# Mutating a nanobody against a HicB family antitoxin

The site on this target, a type II toxin-antitoxin system HicB family antitoxin from Fructilactobacillus, poses a problem of mixed chemistry. Aromatic side chains on its strands offer nonpolar surface, while the loops and helices around them carry acidic groups. A binder has to cover the rings without leaving nearby charges and backbone groups short of partners.

Target sequence: MAEKILVYPVILKQEAHDVFVTIPDIDGGYTQGDNVEDAIRMAQDAMGNLLEDVDGKDYPQASNPNDLKLQDDENLVYVAINIDDFKRRYSKTVRTNVTIPKALKEKAKQEHINLSRVLTDALYEVMR

Starting nanobody (VHH) sequence: EVQLVESGGGLVQPGGSLRLSCAASGGTIRSYIIGWFRQAPGKEREFVAAIWPRSGGTAYADSVKGRFTISADNSKNTAYLQMNSLKPEDTAVYYCAKSGRGSRRDWGQGTLVTVSS

Predicted complex (target, then binder):
């Protein structure tokens, strides 16, 4: 199945200790990272978090980069996010009950395995 | 990981004022961008205000400019939203959230503000 990819222009501003991020087309689209790589990941996270409740028809329109004014210490990059994948990974958690073989549960407890994390990861892999 | 707790919501008459607090524990708010968002019944969550506590920069939604002021007191590890000239359309659950430094923005329980006669 085709998944929805969103692409937005993002403004990066290098500061003394971090990289400040502005996403002009998304209200509240401010974040920061420790460096450029981290700032891009934080921009993706901000996009997903701020848009996760938006109806698929109501996503903000991306600005034309030529219409954005940059200060001398700012750079513009395009940042893409698979919004459907983001929603699956970061949806609100709920309690669910499952049954697994006793010996497996005992071994998992002995090895300090987080059952919820493993189940979540496995479900994402199956649904890939 | 820094945890944030909203407080200060309540019932207030139109034209009144209210001050919301966003208290942090487990680390300093100075390292993050702190934002306030709100969600009215039947509406999507919307941006209200943000502050960069280390640099003191701020941003506001147009609907609240001139009426709301975001601030931070780094010594108390708390961000504040001073809401003046409140209107019935400001009625919502208000959320504070952190952004940046590898930290995911989490939406907590929020604090309810009701502006009604």
């Amino acid at each position: 199945m085709a998944e929805k990819i969103l692409v937005y222009p993002v403004i990066l501003k290098q500061e003394a200790h971090d990289v400040f991020v502005t996403i002009p087309d998304i209200d509240g689209g401010y974040t920061q990272g420790d460096n450029v790589e981290d700032a891009i990941r934080m921009a993706q996270d901000a996009m997903g978090n701020l848009l996760e409740d938006v109806d698929g028809k109501d996503y903000p329109q991306a600005s034309n980069p030529n219409d954005l004014k940059l200060q001398d210490d700012e750079n513009l990059v395009y940042v893409a996010i698979n919004i459907d994948d983001f929603k699956r990974r970061y949806s609100k958690t709920v309690r669910t009950n499952v049954t697994i073989p006793k010996a497996l549960k005992e071994k998992a407890k002995q090895e300090h395995i987080n059952l919820s994390r493993v189940l979540t990861d496995a479900l994402y892999e199956v649904m890939r | 990981e820094v945890q944030l707790v909203e407080s200060g919501g309540g019932l207030v008459q139109p034209g009144g004022s209210l001050r919301l607090s966003c208290a942090a524990s487990g680390g300093t708010i100075r390292s993050y961008i702190i934002g306030w968002f709100r969600q009215a019944p039947g509406k999507e969550r919307e941006f209200v205000a943000a502050i960069w506590p280390r640099s003191g920069g701020t941003a506001y939604a147009d609907s609240v400019k001139g009426r709301f002021t975001i601030s931070a007191d780094n010594s108390k590890n708390t961000a504040y939203l001073q809401m003046n000239s409140l209107k019935p359309e400001d009625t919502a659950v208000y959320y504070c959230a952190k952004s940046g430094r590898g930290s995911r923005r989490d939406w907590g329980q929020g604090t309810l503000v009701t502006v009604s006669s």

All structures and outcomes here are predictions from a structural model, and none has been verified by measurement. Numbering runs sequentially along each chain and follows no antibody scheme.

At the start, binder Ile33, Phe47 and Trp52 gather around target Tyr30, and binder arginines pair with surrounding aspartates. Every mutation is in the binder, and each mutant is compared with its parent, the best design so far.

## p.Trp52Phe and p.Arg101Gln

Trp52 in CDR2 rests against target Phe20 and Tyr30. Arg101 in CDR3 pairs backbones with target Gln32 and forms a salt bridge to Asp34. With phenylalanine and glutamine in their places, the modelled complex seems far more loosely bound.

No reliable pose emerges. A smaller ring and a lost charge are both plausible costs, but their effects cannot be separated.

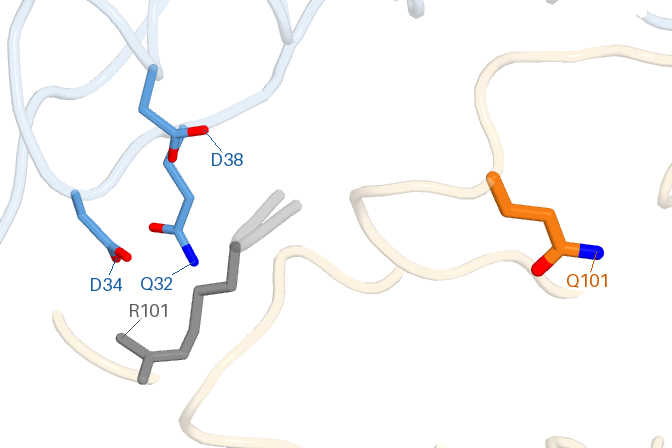
The p.Arg101Gln site, overlaid on the parent's pose, with the old side chain gray, the new one orange, and target Gln32, Asp34 and Asp38 blue. Throughout, dashed lines are the polar contacts of just the one model drawn; the discussion ignores those that don't recur across predictions.

## p.Ala50Leu, p.Trp52Met and p.Arg54Asp

In CDR2, Ala50 has no steady partner, Trp52 covers target Phe20 and Tyr30, and Arg54 lies against target His17 while pairing with Asp18. On trying leucine, methionine and aspartate, binding drops sharply, per model.

The binder finds no convincing placement. Aspartate may repel target Asp18, though either of the other mutations could contribute.

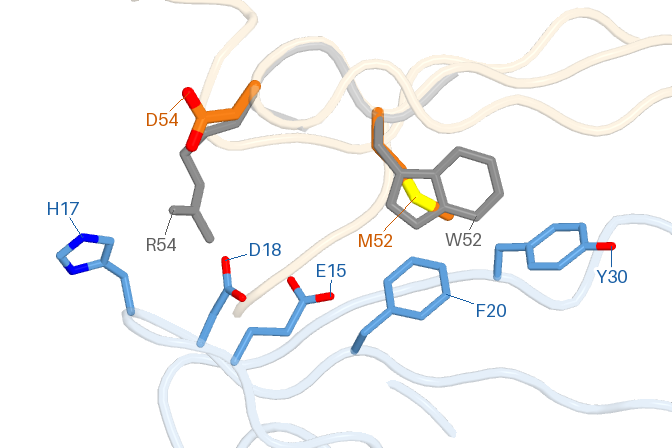
The p.Trp52Met and p.Arg54Asp sites, overlaid on the parent's pose, with target His17, Asp18, Phe20 and Tyr30.

## p.Ser99Trp and p.Arg104Tyr

In CDR3, Ser99 hydrogen-bonds to target Thr31 and the Tyr30 backbone, while Arg104 pairs with target Asp45 and touches Tyr90. With both made aromatic, predicted binding deteriorates greatly relative to the parent.

Trp99 keeps the backbone bond but loses target Thr31, and Tyr104 retains only target Tyr90. The pose shifts, perhaps through crowding at the strand, loss of the salt bridge, or both.

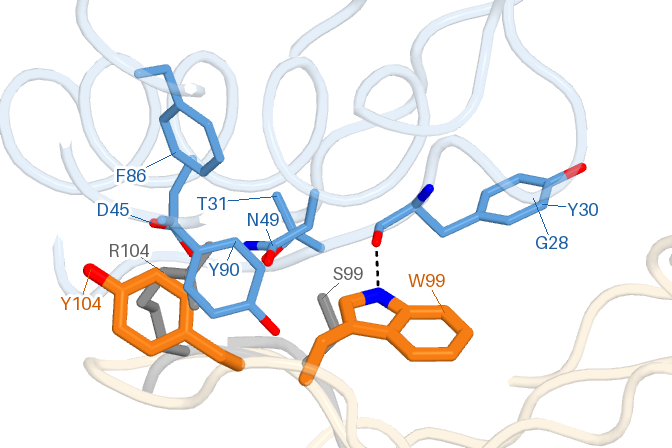
The p.Ser99Trp and p.Arg104Tyr sites with target Tyr30, Thr31, Asp45 and Tyr90.

## p.Arg104Lys and p.Arg105Met

Arg104 pairs with target Asp45. Its CDR3 neighbour Arg105 hydrogen-bonds to the target Tyr30 backbone and lies along Asn49 and Leu50. With lysine and methionine, the computed complex seems much more loosely bound.

There is no dependable pose to inspect. Lysine keeps the charge and methionine much of the length, so the branched hydrogen-bonding head of arginine may matter at one or both positions.

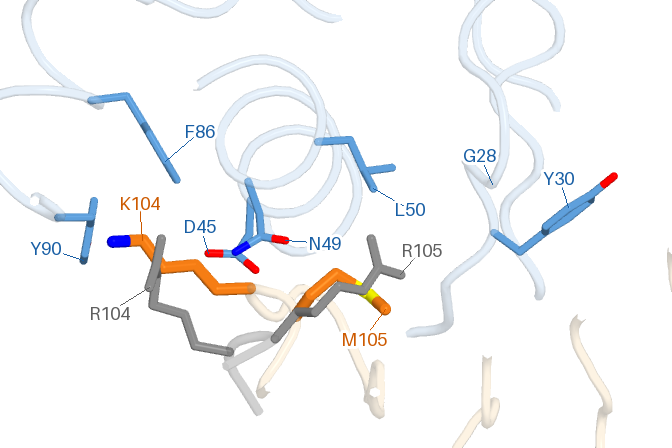
The p.Arg104Lys and p.Arg105Met sites, overlaid on the parent's pose, with target Tyr30, Asp45, Asn49 and Leu50.

## p.Arg54Ser

Arg54 reaches from CDR2 to the target loop bearing His17 and Asp18. When serine is tried, binding drops steeply, per model.

Ser54 only grazes target Phe20, and the binder shifts. A new salt bridge from binder Arg101 to target Asp38 does not compensate. Arg54 probably helps steady CDR2 against the acidic loop, which serine is too short to reach.

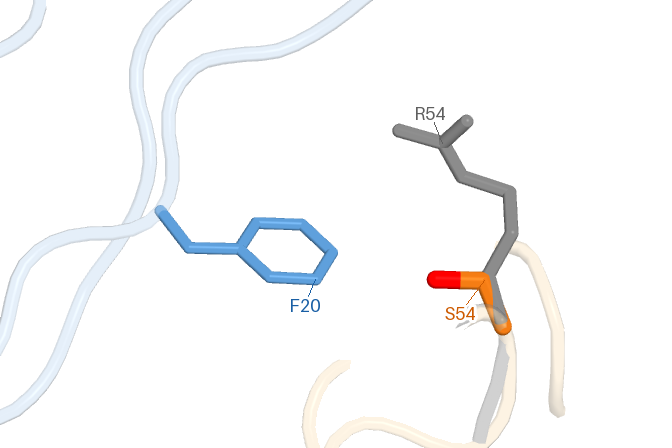
The p.Arg54Ser site with target Phe20, the parent overlaid on the mutant's pose.

## p.Gly100Arg

Gly100 in CDR3 hydrogen-bonds through its backbone to target Thr31. With arginine here, predicted binding deteriorates severely relative to the parent.

The model settles on no trustworthy pose, so contacts cannot explain the loss. Another long, positive side chain may be hard to accommodate in this arginine-rich loop.

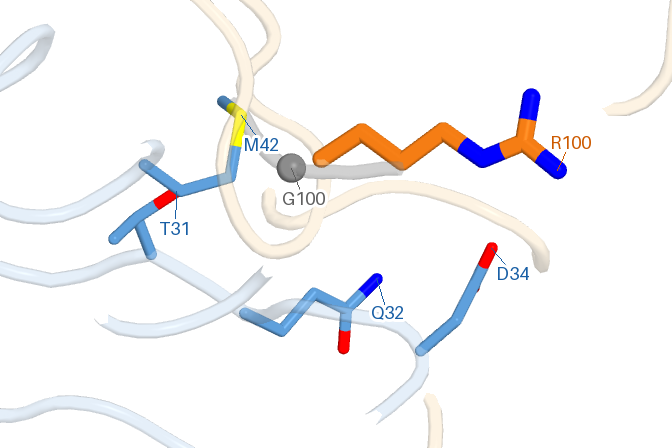
The p.Gly100Arg site, overlaid on the parent's pose, with target Thr31, Gln32, Asp34 and Met42.

## p.Trp52Leu, p.Ser99Asp and p.Ser103Gly

Trp52 sits on target Phe20 and Tyr30, Ser99 bonds to target Thr31 and the Tyr30 backbone, and Ser103 in CDR3 brushes target Met42 and Asp45. With leucine, aspartate and glycine, the modelled complex seems more tightly bound.

Leu52 meets target Asp18, Phe20 and Gln32, while Asp99 and Gly103 only skim target Tyr30 and Asn49, respectively. The pose shifts, bringing binder Phe37 and Ala50 onto target Tyr30 and bonding the binder Phe47 backbone to target Asp27. This reseating may explain the gain, which belongs to the mutations as a set. All three are carried forward.

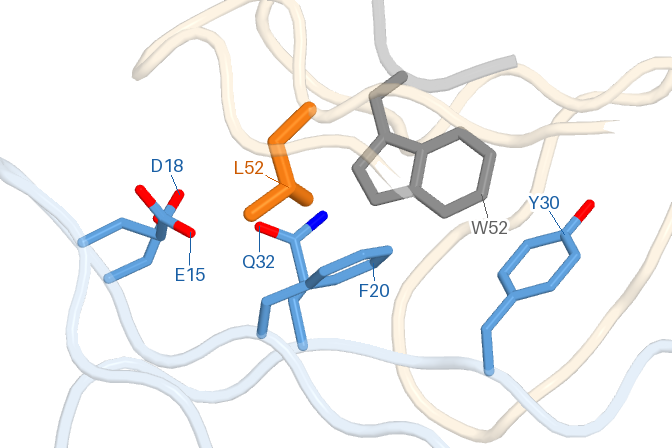
The p.Trp52Leu site with target Asp18, Phe20, Tyr30 and Gln32.

## p.Leu52Phe and p.Arg54Tyr

In the new parent, Leu52 contacts target Asp18, Phe20 and Gln32, and Arg54 leans on target His17. With aromatic rings tried at both positions, binding falls heavily, per model.

Phe52 keeps only target Phe20, and Tyr54 has no steady partner. The pose moves, and binder Ser55 loses its bond to target Asp18. Together the rigid rings seem to fit this edge poorly.

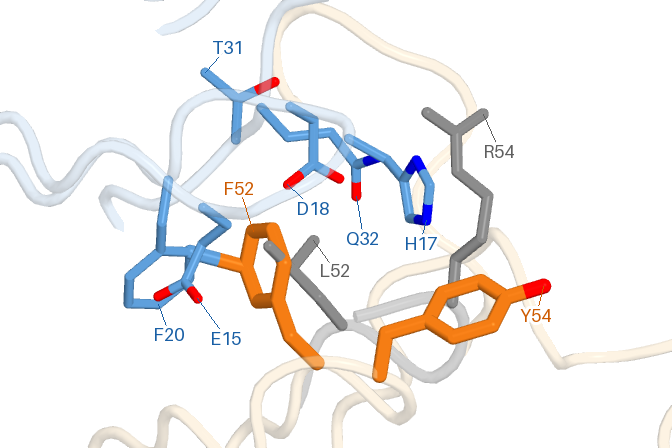
The p.Leu52Phe and p.Arg54Tyr sites with target His17, Asp18, Phe20 and Gln32.

## p.Ser55Thr

Ser55 in CDR2 hydrogen-bonds to target Asp18. Threonine keeps the hydroxyl and adds a methyl group. Relative to the parent, predicted binding deteriorates greatly.

Thr55 rests against target Glu15 instead. Binder Leu52 loses target Phe20 and Gln32, and binder Arg54 leaves target His17. The spread of these losses suggests that the branched side chain displaces its neighbours.

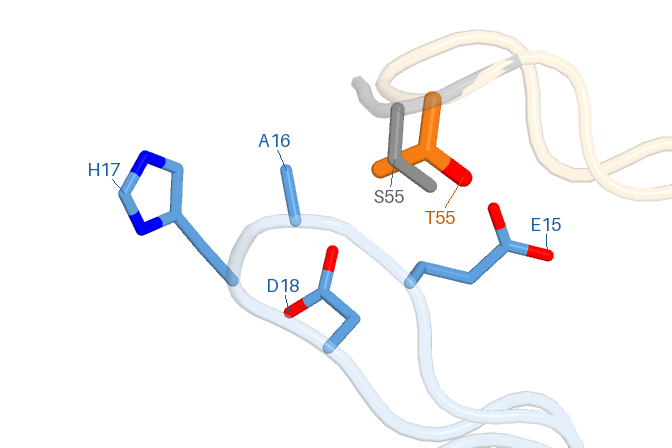
The p.Ser55Thr site with target Glu15, Ala16, His17 and Asp18.

## p.Pro53Val

Pro53 lies within CDR2 and makes no lasting target contact. With valine, the computed complex seems more tightly bound.

Val53 has no steady partner either, so the effect appears indirect. The binder Ser31 backbone regains a bond to target Gln32, while binder Phe47 and Arg105 settle against target Asp27 and Leu50, respectively. Removing proline's backbone constraint may let the binder seat better. Val53 is carried forward.

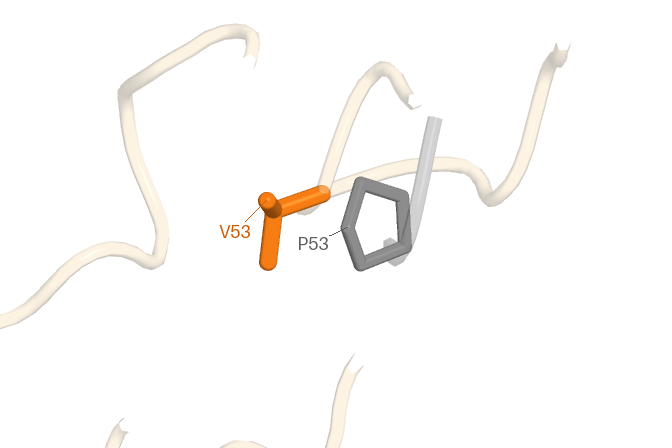
The p.Pro53Val site, with no target residue near enough to be drawn.

## p.Arg105Trp

Arg105 now hydrogen-bonds to the backbones of target Gly28 and Tyr30 and lies against Tyr30 and Leu50. On trying tryptophan, binding drops sharply, per model.

Trp105 keeps only the bond to target Gly28, and binder Ile33 and Phe37 lose target Tyr30. A rigid indole with a single donor probably cannot reproduce arginine's combination of bonding and packing.

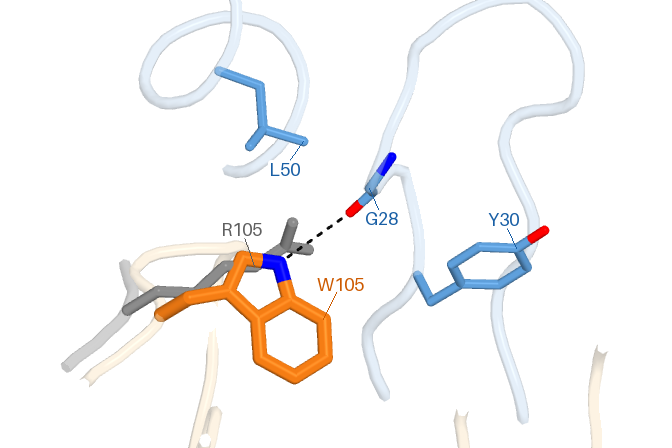
The p.Arg105Trp site with target Gly28, Tyr30 and Leu50.

## p.Arg105Leu

The same Arg105, bonded to the target backbone at Gly28 and Tyr30, becomes a nonpolar leucine. Relative to the parent, expected binding deteriorates severely.

Leu105 merely brushes target Leu50, and binder Phe37 and Ala50 come away from target Tyr30. Hydrophobic bulk seems no substitute for hydrogen-bond donors that reach the target backbone.

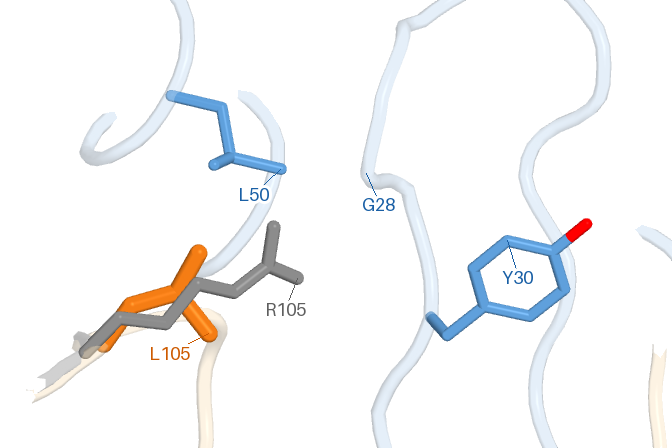
The p.Arg105Leu site with target Gly28, Tyr30 and Leu50.

## p.Gly57Arg

Gly57 in CDR2 makes only glancing contact with target Glu15 and Phe20. With arginine, the modelled complex seems far more loosely bound.

Arg57 forms a salt bridge to target Glu15 and lies on Phe20, but it also approaches the positive target Lys13. The pose shifts, and binder Ile33 loses target Phe20 and Tyr30. Repulsion and disturbed central packing likely outweigh the new ion pair.

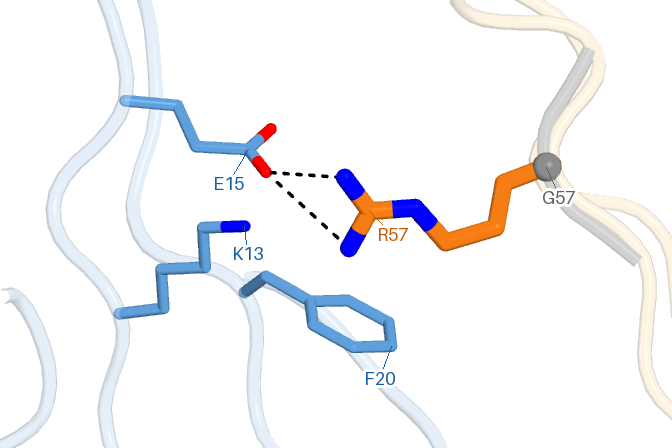
The p.Gly57Arg site with target Lys13, Glu15 and Phe20, the parent overlaid on the mutant's pose.

## p.Gly57Ser, p.Gly100Arg and p.Arg105Leu

Gly57 skims target Glu15 and Phe20, the Gly100 backbone bonds to target Gln32, and Arg105 holds the target backbone at Gly28 and Tyr30. With serine, arginine and leucine tried together, binding falls steeply, per model.

Ser57 bonds to target Glu15 and touches Phe20, and Arg100 keeps the backbone bond. Leu105 only grazes target Leu50. Because p.Arg105Leu is very costly alone, it could account for this result and mask the other effects.

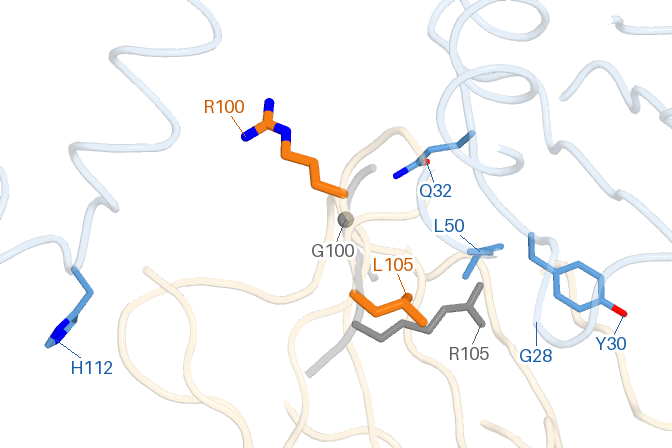
The p.Arg105Leu and p.Gly100Arg sites with target Gly28, Tyr30, Gln32 and Leu50.

## p.Arg54Tyr

In this parent, Arg54 touches target His17 and Asp18 only lightly. With tyrosine in its place, predicted binding deteriorates.

Tyr54 rests on target His17, but binder Arg105 loses its bond to the target Tyr30 backbone and its contact with Leu50. The cost may come from that distant loosening, or from removing a positive charge near an acidic loop.

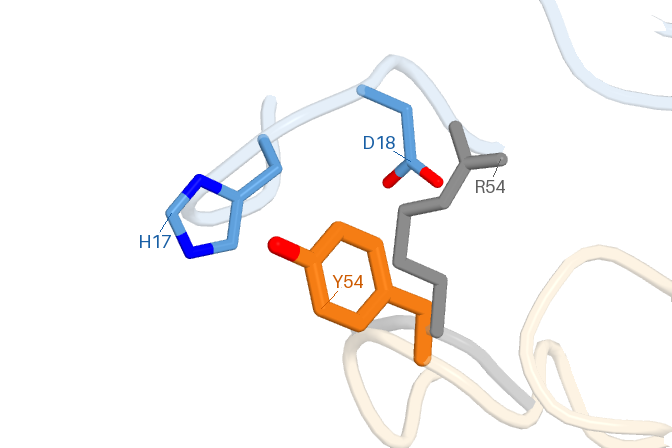
The p.Arg54Tyr site with target His17 and Asp18.

## p.Gly26Pro, p.Ser55Thr and p.Arg105Glu

Gly26 in CDR1 has no steady partner. Ser55 touches target Glu15 and bonds to Asp18, and Arg105 bonds to the target backbone at Gly28 and Tyr30. With proline, threonine and glutamate, the computed complex seems much more loosely bound.

No pose is credible. Glutamate cannot donate hydrogen bonds to backbone carbonyls, and Thr55 is unfavorable alone in an earlier parent, so both are suspects. Proline's share is unknown.

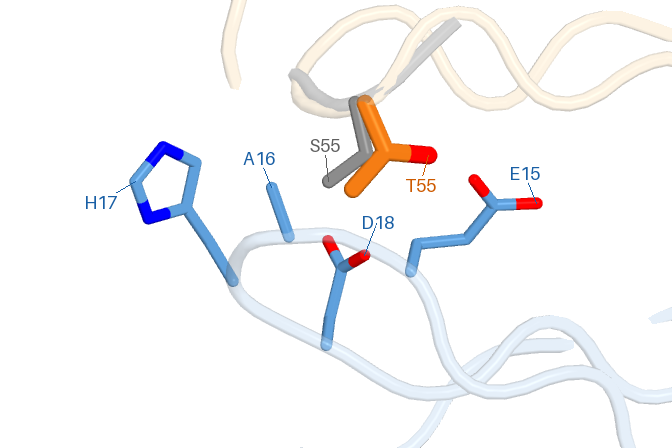
The p.Ser55Thr site, overlaid on the parent's pose, with target Glu15, Ala16, His17 and Asp18.

## p.Gly57Ser and p.Gly100Leu

Gly57 sits at the fringe of target Glu15 and Phe20, and the Gly100 backbone bonds to target Gln32. On trying serine and leucine, binding rises, per model.

Ser57 hydrogen-bonds to target Lys13 and Glu15 and lies against Phe20, while Leu100 has no steady contact. Binder Ser55 switches its bond from target Asp18 to Glu15, and binder Leu52 lets go of target Asp18 and Gln32. Binder Asp99 and the Ile33 backbone gain bonds to target Thr31 and Gln32, respectively. A hydroxyl can both donate and accept, which plausibly suits the opposite charges beside position 57, although neither mutation is tested alone. Both are carried forward.

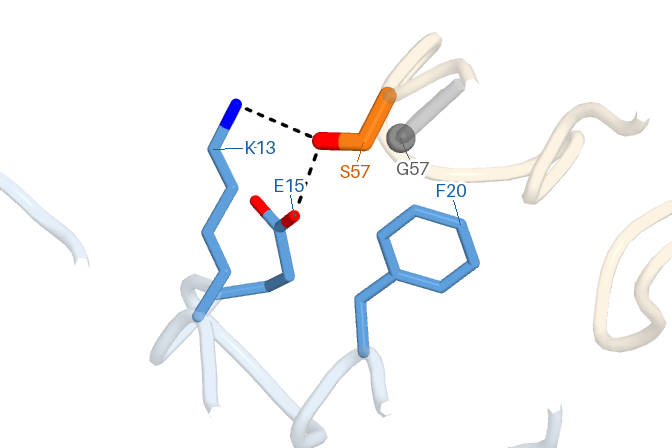
The p.Gly57Ser site with target Lys13, Glu15 and Phe20.

## p.Leu52Ser and p.Asp99Ser

Leu52 rests on target Phe20, while Asp99 lies against target Tyr30 and Thr31 and bonds to the latter. With serine at both positions, predicted binding deteriorates relative to the parent.

Ser52 still meets target Phe20, but Ser99 scarcely reaches target Tyr30. Bonds from binder Ile33 to target Gln32 and from binder Ser57 to target Lys13 disappear. The smaller side chains may support the interface less well, though their shares are unresolved.

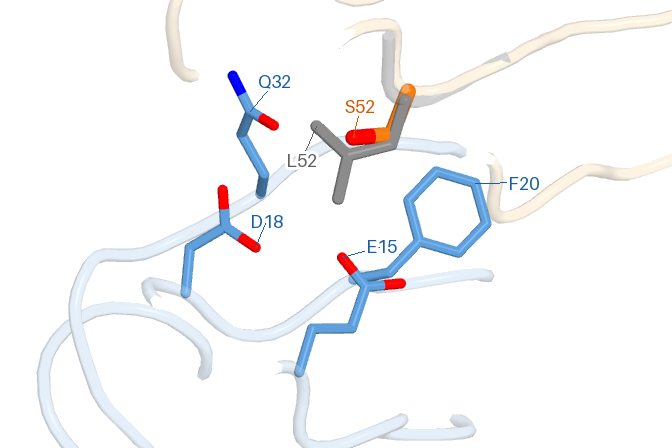
The p.Leu52Ser site with target Glu15, Asp18, Phe20 and Gln32.

## The resulting design and what the target favors

The best design carries p.Trp52Leu, p.Pro53Val, p.Gly57Ser, p.Ser99Asp, p.Gly100Leu and p.Ser103Gly. Its predicted binding is far better than that of the start, and its interface is modelled with confidence.

Final sequence: EVQLVESGGGLVQPGGSLRLSCAASGGTIRSYIIGWFRQAPGKEREFVAAILVRSGSTAYADSVKGRFTISADNSKNTAYLQMNSLKPEDTAVYYCAKDLRGGRRDWGQGTLVTVSS

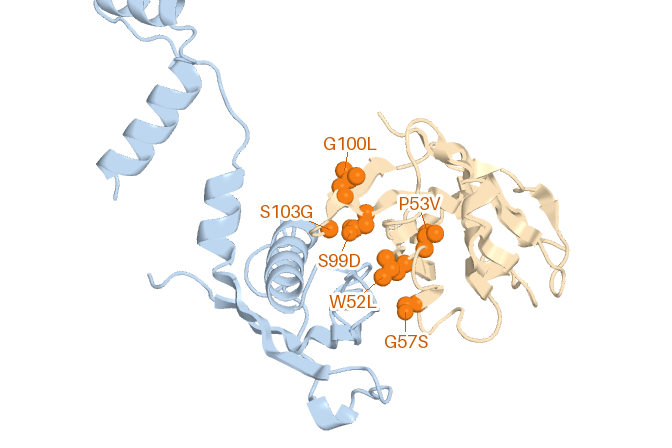
The whole final complex, with the target pale blue, the binder pale orange and the side chains that differ from the start as orange spheres.

The predictions favor a nonpolar cover over the target's aromatic rings. Binder Ile33, Phe37, Phe47 and Ala50 surround target Tyr30, so the framework is part of the binding surface, while binder Ile33, Leu52 and Ala59 cover target Phe20. Beside this patch, position 105 favors arginine, whose long side chain donates hydrogen bonds to the target backbone at Gly28 and Tyr30.

At the charged edge, the preferred CDR2 has small hydroxyl side chains, with Ser55 bonding to target Glu15 and Ser57 to both Lys13 and Glu15. It keeps Arg54 by target His17 and has valine in place of proline at 53. In CDR3, Asp99 bonds to target Thr31, Arg101 pairs with target Asp34, and the Gly102 backbone links target Thr31, Ala46 and Asn49. Binder Leu52, Ser57, Asp99, Leu100 and Gly103 are supported only in combination with other mutations.

The predictions argue against replacing binder Arg105 or Arg54, adding a branch at 55, or placing arginine at 57 or 100. They also disfavor new salt bridges at the rim when these come at the expense of packing over target Phe20 and Tyr30.